Researcher: The target is the archaeal protein Pcc1, annotated as a transcription factor, and the binder is a nanobody.

Target sequence: MHKAEFVLEFETEKEAKIIFNSLYPEIKHRIPKTMVETKLSKSKIFLTICANTTSSLRAACNSYLRWIKTAVDVKDKISK

Starting nanobody: EVQLVESGGGLVQAGGSLRLSCVASGISIRNAIMAWYRQPPGNERDWVATILRRTTGYADSVKGRFTVSRDNAKNTLYLQMNSLEPEDTATYYCWDLEREIWGQGTLVTVSS

Computed backbone of the complex, before any changes:
């Protein structure tokens, strides 16, 4: 079992909640051979990803990270 | 042309520390999803740490011992490795997730 732990830190609780709510549907769309846990706490999101192989873990992490960056980029564009 | 060049690898005793650097050219790493991977001898590349803006993530095996950071002015990614163990022996690679570009790697050997 291979595990990755992320701490996503945001400027405000509102921003964190927006990103968290956007991330949750992607987590519900399971990535094969992975398990994902997530928690929102104030301005931080904790994301834990587990997989049986390093390649599956890498694929899952890459997918969620790309999604997170897209969501953050959209939020930044709207703020301007 | 995007290039990633790692440095700072070497031989270190167990319990020691080492800081790796990855200098990026052709892109700004300010908003990039950057990562460190390592390839132990005879094994696949394993994820070590990732940074995106103020977000950091770590593999369980290195959490609490390794710290990823960057210097946007120098366009350089860092990996501070503390409390090194022989199991940390590997070639360490810098990686740009979105462009799928690897550096050439820097060898870290941890002796017991």
């Amino acid at each position: 079992m291979h595990k990755a732990e992320f701490v996503l830190e945001f400027e405000t609780e509102k921003e964190a909640k927006i990103i968290f709510n956007s991330l949750y549907p992607e987590i519900k769309h399971r990535i094969p051979k992975t398990m994902v846990e997530t928690k929102l706490s104030k301005s931080k999101i904790f994301l834990t990803i587990c997989a049986n192989t390093t390649s599956s873990l890498r694929a899952a992490c890459n997918s969620y990270l790309r999604w997170i960056k897209t969501a953050v980029d959209v939020k930044d564009k709207i703020s301007k | 042309e995007v290039q990633l060049v790692e440095s700072g690898g070497g031989l270190v005793q167990a319990g020691g520390s080492l800081r790796l650097s990855c200098v990026a050219s052709g892109i700004s790493i300010r908003n990039a999803i950057m990562a460190w991977y390592r390839q132990p001898p005879g094994n696949e590349r394993d994820w070590v740490a990732t940074i995106l803006r103020r977000t950091t993530g770590y593999a369980d095996s290195v959490k609490g011992r390794f710290t990823v950071s960057r210097d946007n002015a120098k366009n350089t990614l860092y990996l501070q490795m503390n409390s090194l163990e022989p199991e940390d022996t590997a070639t360490y690679y810098c990686w740009d997730l979105e462009r799928e570009i690897w550096g050439q790697g820097t060898l870290v050997t941890v002796s017991s």

Where do they meet?

Modeller: The site combines strands near the target's N-terminus with a neighbouring helical face. These structures and outcomes are all predictions, untested by experiment. Numbering is sequential along each chain, with no antibody scheme.

Researcher: Would the binder substitutions Ile33Tyr and Thr55Ile together help or hurt the interaction?

Modeller: Neither, really: predicted binding is about the same, so the starting design stays. In CDR1, Ile33 lies against target Leu65, Arg66 and Lys69, while Tyr33 keeps the lysine contact and hydrogen-bonds to target Asp73. In CDR2, Ile55 retains threonine's contact with target Leu8 and adds Phe10 and Val72. The pose shifts, however, gaining a salt bridge from binder Arg54 to target Glu15 but losing, among other contacts, the backbone hydrogen bond from binder Thr56 to target Val7. Gains and losses may cancel.

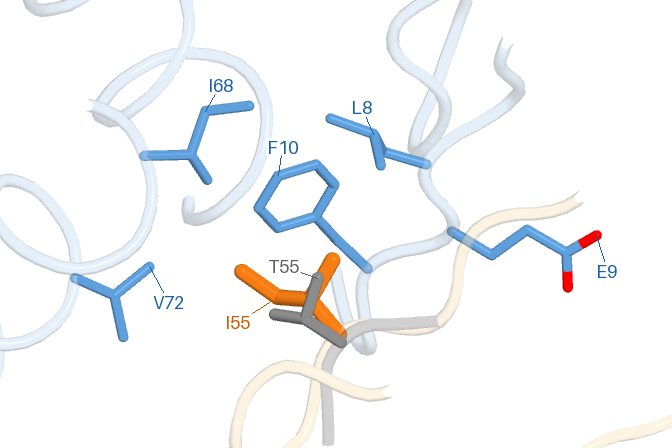
Thr55Ile near target Leu8, Phe10 and Val72, with the old binder laid onto the new pose, the old side chain gray, the new one orange and target residues blue. Dashes in these pictures mark polar contacts in a single prediction; the description keeps to bonds found in a majority of the models.

Researcher: If Ile33Tyr were the only difference from the starting design, would binding remain the same?

Modeller: No, it is predicted to decrease. This candidate has no reliable pose, so its contacts are unknown. The larger tyrosine may fit poorly where isoleucine meets the target helix, and may be tolerated only in the shifted pose seen alongside Ile55.

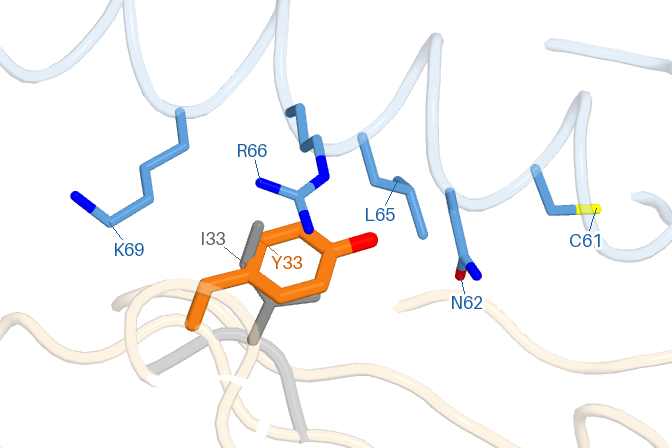
Ile33Tyr beside target Leu65, Arg66 and Lys69.

Researcher: Is the Trp95Gln version a better binder than the starting design?

Modeller: Yes, it is predicted to be, and it becomes the best design so far. Trp95 in CDR3 rests against target Asn62, whereas glutamine makes no lasting target contact. Elsewhere, binder Arg54 gains a backbone hydrogen bond with target Glu9. Removing the bulky ring may let CDR2 settle better along the target strand.

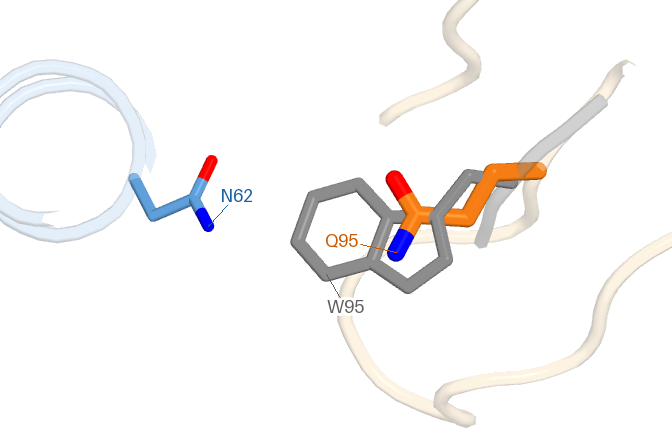
Trp95Gln beside target Asn62.

Researcher: With Gln95 carried forward, is Thr55Ile better, worse or the same?

Modeller: The same in the predictions, so it is not kept. Both side chains touch target Leu8. Isoleucine is more hydrophobic, but it finds no additional partner here.

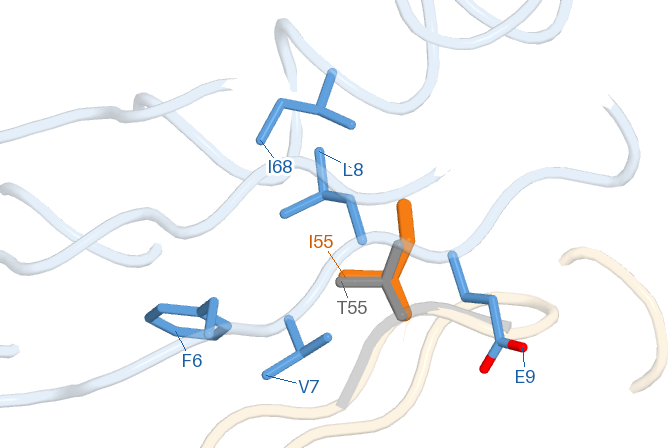
Thr55Ile near target Phe6, Leu8 and Ile68.

Researcher: Evaluate the effect of Gly57Ser with Tyr58Arg on affinity.

Modeller: Predicted affinity decreases sharply. In CDR2, Gly57 only grazes target Glu5 and Phe6, while the backbone of binder Tyr58 hydrogen-bonds to that of target Glu5. The candidate cannot be placed with confidence. The pairing between binder and target strands may be disturbed, but this result cannot separate the two substitutions.

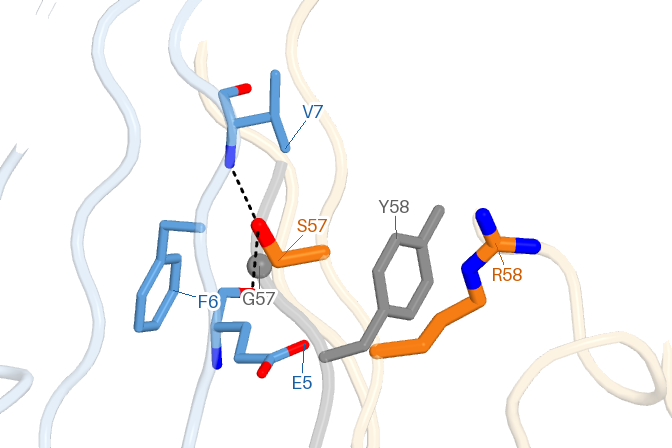
Gly57Ser and Tyr58Arg alongside target Glu5, Phe6 and Val7.

Researcher: Predict the consequence of Gly57Leu with Glu98Thr for target engagement.

Modeller: Probably much weaker engagement, again without a dependable pose. Leucine adds bulk beside the target strand, where glycine has no side chain. In CDR3, threonine replaces the longer, negatively charged Glu98, which lies against target Lys69. Either change could be responsible.

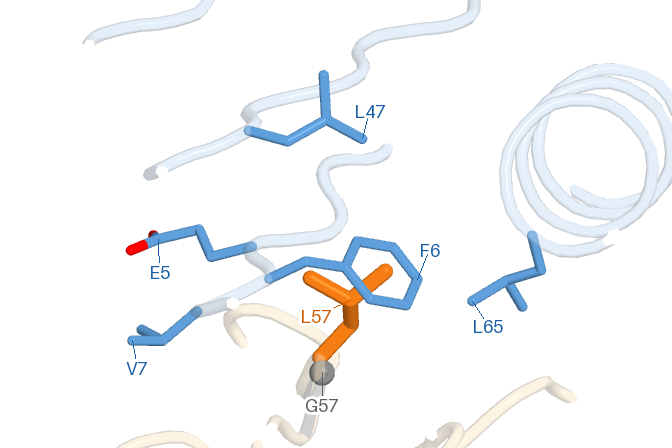
Gly57Leu, laid onto the earlier design's pose, near target Glu5, Phe6, Val7 and Leu65.

Researcher: Would Leu52Trp help or hurt?

Modeller: Neither, really, as modelled, and leucine stays. Leu52 in CDR2 touches target Lys69, and tryptophan extends this to Ile68 and Val72. The backbone of binder Leu97 also gains a hydrogen bond to target Arg66. However, binder Arg53 leaves target Val72, and binder Arg54 loses its backbone bond to target Glu9. The large ring seems to trade some contacts for others.

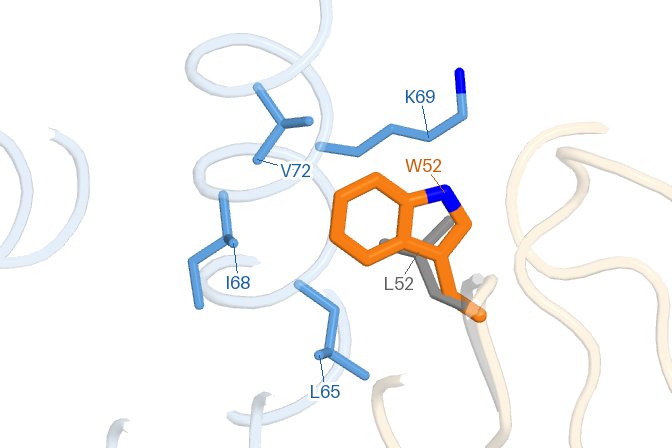
Leu52Trp beside target Ile68, Lys69 and Val72.

Researcher: If Arg54Ala were the only change, would binding remain the same?

Modeller: No, it is expected to decrease. Arg54 in CDR2 pairs its backbone with target Glu9, lies against Glu9 and Glu11, and forms a salt bridge with Glu11. Alanine merely brushes Glu9. This acidic patch appears to suit a long, positive side chain, which may also hold the backbone bond in place.

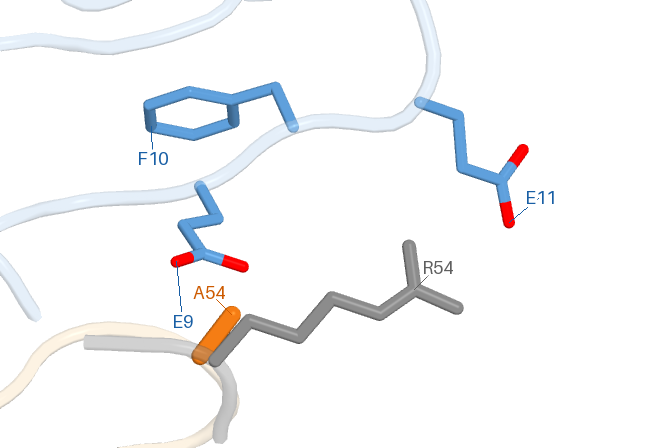
Arg54Ala near target Glu9, Phe10 and Glu11.

Researcher: Does Gly57Ser alone give a better binder than the best design so far?

Modeller: No, a far poorer one is predicted. Glycine's light touch on target Glu5 and Phe6 gives way to an uncertain pose, so serine does harm even without Tyr58Arg. There may be no room for a side chain here, or the backbone may need a shape that glycine adopts most easily.

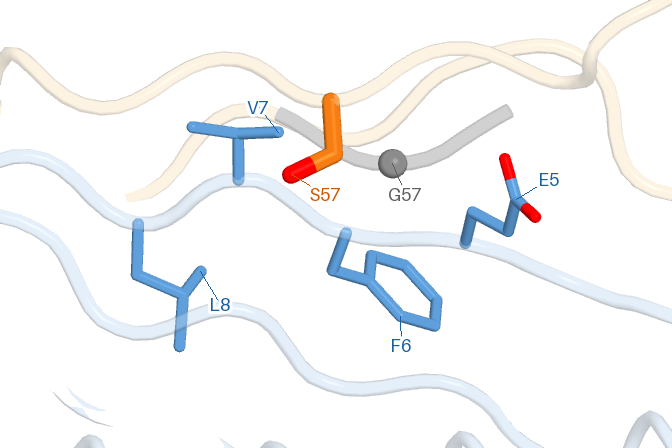
Gly57Ser alongside target Glu5, Phe6, Val7 and Leu8.

Researcher: Is Glu98Met better, worse or the same for binding?

Modeller: Worse, according to the predictions. Binder Glu98 sits against target Lys69, while the methionine candidate has no trustworthy placement. Methionine is similarly long but uncharged, which suggests that the negative charge matters here.

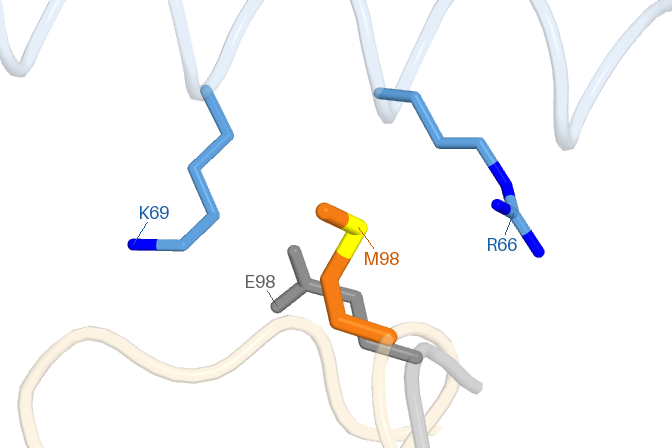
Glu98Met near target Arg66 and Lys69.

Researcher: How does Ser28Thr with Thr55Ile affect affinity?

Modeller: There is no discernible effect on computed affinity, and neither is kept. Position 28 in CDR1 makes no persistent target contact as serine or threonine, and Ile55 simply preserves the contact with target Leu8.

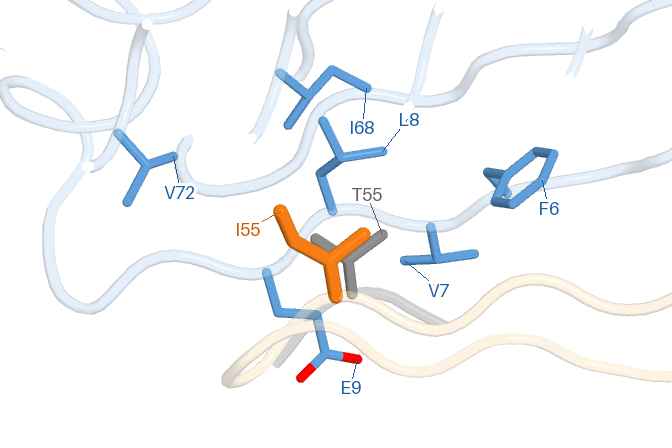
Thr55Ile near target Leu8, Ile68 and Val72.

Researcher: What is the predicted consequence of Ala59Trp for engagement?

Modeller: Probably much stronger engagement, making this the best design so far. Ala59 in CDR2 grazes target Lys3, and tryptophan only brushes target His2 and Lys3. These faint contacts do not explain so large a gain.

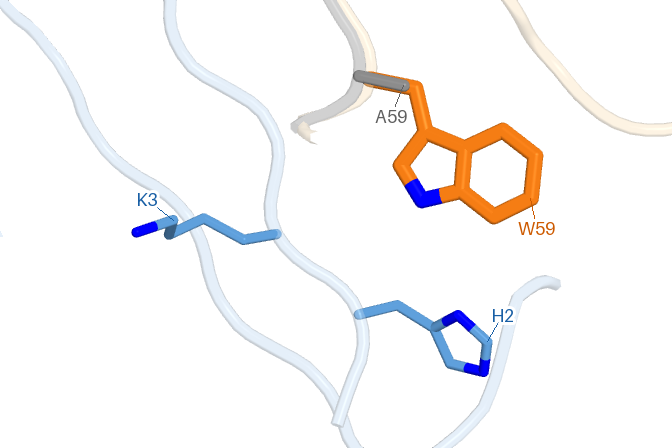
Ala59Trp beside target His2 and Lys3.

Researcher: With Gln95 and Trp59 in place, would Thr55Leu help or hurt?

Modeller: It is predicted to hurt. Threonine touches target Leu8, while leucine also reaches Phe6, Leu65 and Ile68. Binder Trp59 and Leu97 gain contacts with target Leu57 and Arg66, respectively. The contacts do not account for the loss, and they show that touching more of the target need not improve a design.

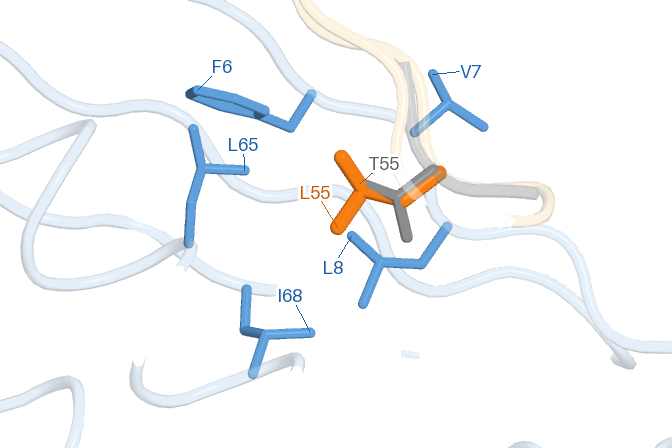
Thr55Leu among target Phe6, Leu8, Leu65 and Ile68.

Researcher: If Thr55Ile were the only change instead, would binding remain the same?

Modeller: Yes, modelled binding stays about level, so threonine remains. The contact with target Leu8 is preserved. Threonine and isoleucine both branch at the beta carbon, next to the backbone, and that shape may fit better than leucine's.

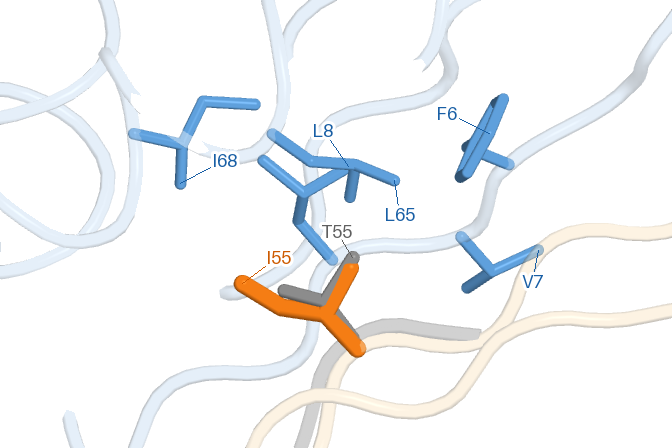
Thr55Ile near target Phe6, Leu8, Leu65 and Ile68.

Researcher: Is the candidate with Arg53Lys and Thr55Val a better binder?

Modeller: No, it is predicted to be far poorer. Arg53 in CDR2 rests on target Val72 and forms salt bridges with Asp73 and Asp76. Lysine keeps the bridges but loses the Val72 contact, while binder Val55 still meets target Leu8. Arginine's broad, flat tip may offer something beyond charge, but neither substitution appears alone, so valine could share the blame.

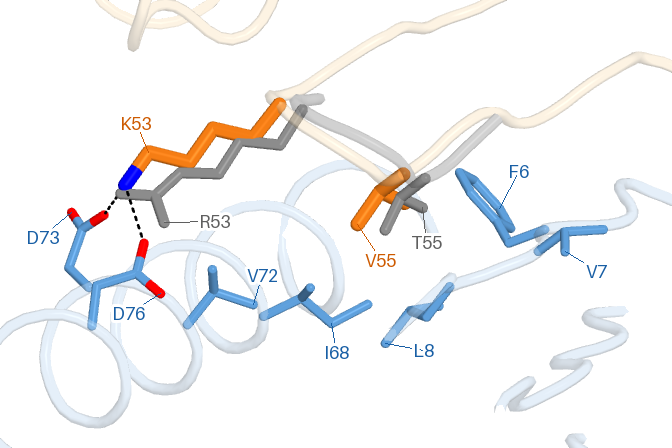
Arg53Lys and Thr55Val near target Leu8, Val72, Asp73 and Asp76.

Researcher: Is Glu98Phe better, worse or the same?

Modeller: Much worse in predicted binding. Glu98 lies against target Lys69 and forms a salt bridge with it. Phenylalanine instead leans on target Arg66, and the backbone of binder Asn31 picks up a hydrogen bond to the lysine. These apparently cannot replace the charge pair, consistent with the methionine and threonine candidates.

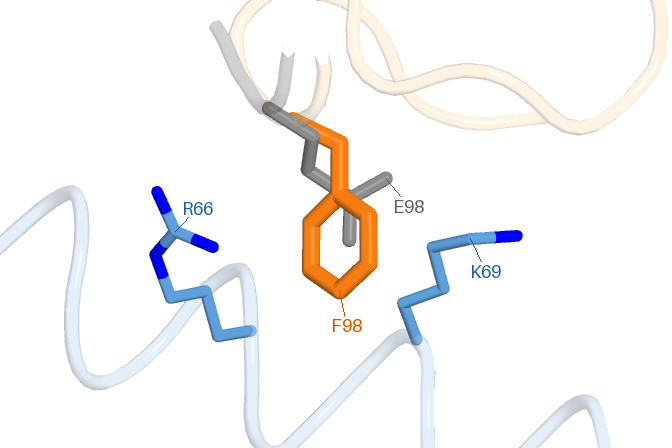
Glu98Phe beside target Arg66 and Lys69.

Researcher: Evaluate the effect of Leu52Phe with Thr55Ile on affinity.

Modeller: Predicted affinity increases, and both are carried forward. Leu52 touches target Ile68 and Lys69, whereas Phe52 touches just Lys69, and Ile55 stays on target Leu8. Binder Trp47 gains target Cys61, and target Arg66 now meets binder Leu97 instead of Ile33. An aromatic face may suit the lysine's hydrocarbon stem. Since Thr55Ile alone is neutral, Phe52 probably contributes, though it may need Ile55 to do so.

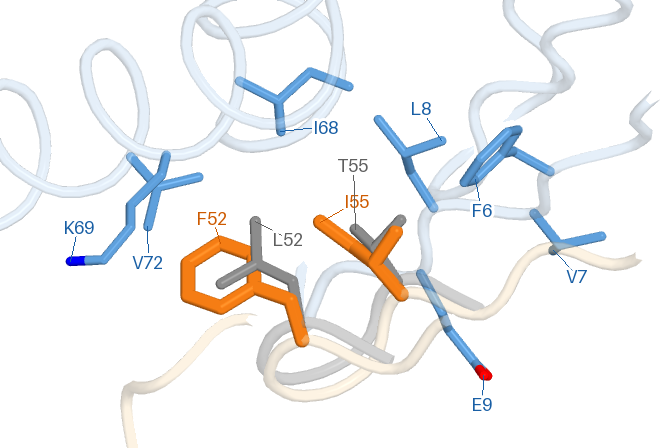
Leu52Phe and Thr55Ile near target Leu8, Ile68, Lys69 and Val72.

Researcher: Which design is best overall?

Modeller: The one carrying Leu52Phe, Thr55Ile, Ala59Trp and Trp95Gln. It is predicted to bind far better than the start, with a confidently modelled interface.

Final sequence: EVQLVESGGGLVQAGGSLRLSCVASGISIRNAIMAWYRQPPGNERDWVATIFRRITGYWDSVKGRFTVSRDNAKNTLYLQMNSLEPEDTATYYCQDLEREIWGQGTLVTVSS

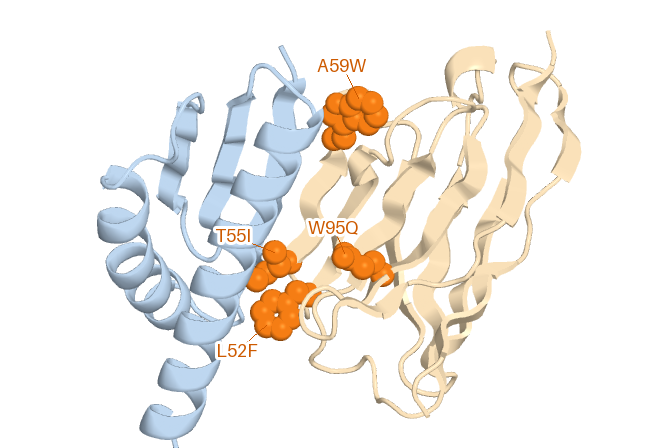
The whole final complex, with the target pale blue, the binder pale orange and the side chains that differ from the start as orange spheres.

Researcher: What does this target want from a binder?

Modeller: The predictions favor a binder strand running along the target's, with the backbones of binder Arg54, Thr56, Tyr58 and Asp60 bonding to target Glu9, Val7, Glu5 and Lys3, respectively. Within that stretch they favor glycine at 57, threonine or isoleucine at 55, and, for reasons the contacts leave unclear, tryptophan at 59.

They also favor complementary charges: binder Arg54 by target Glu9 and Glu11, binder Arg53 by target Asp73 and Asp76, and binder Glu98 by target Lys69. Binder Ile33, Trp47, Phe52 and Leu97 supply hydrophobic contact with the helical face, while position 95 does better with glutamine than with a tryptophan that touches the target.

The changes they disfavor are adding a side chain at 57, removing the charge at 54 or 98, placing leucine at 55, introducing tyrosine at 33 by itself, and combining Lys53 with Val55.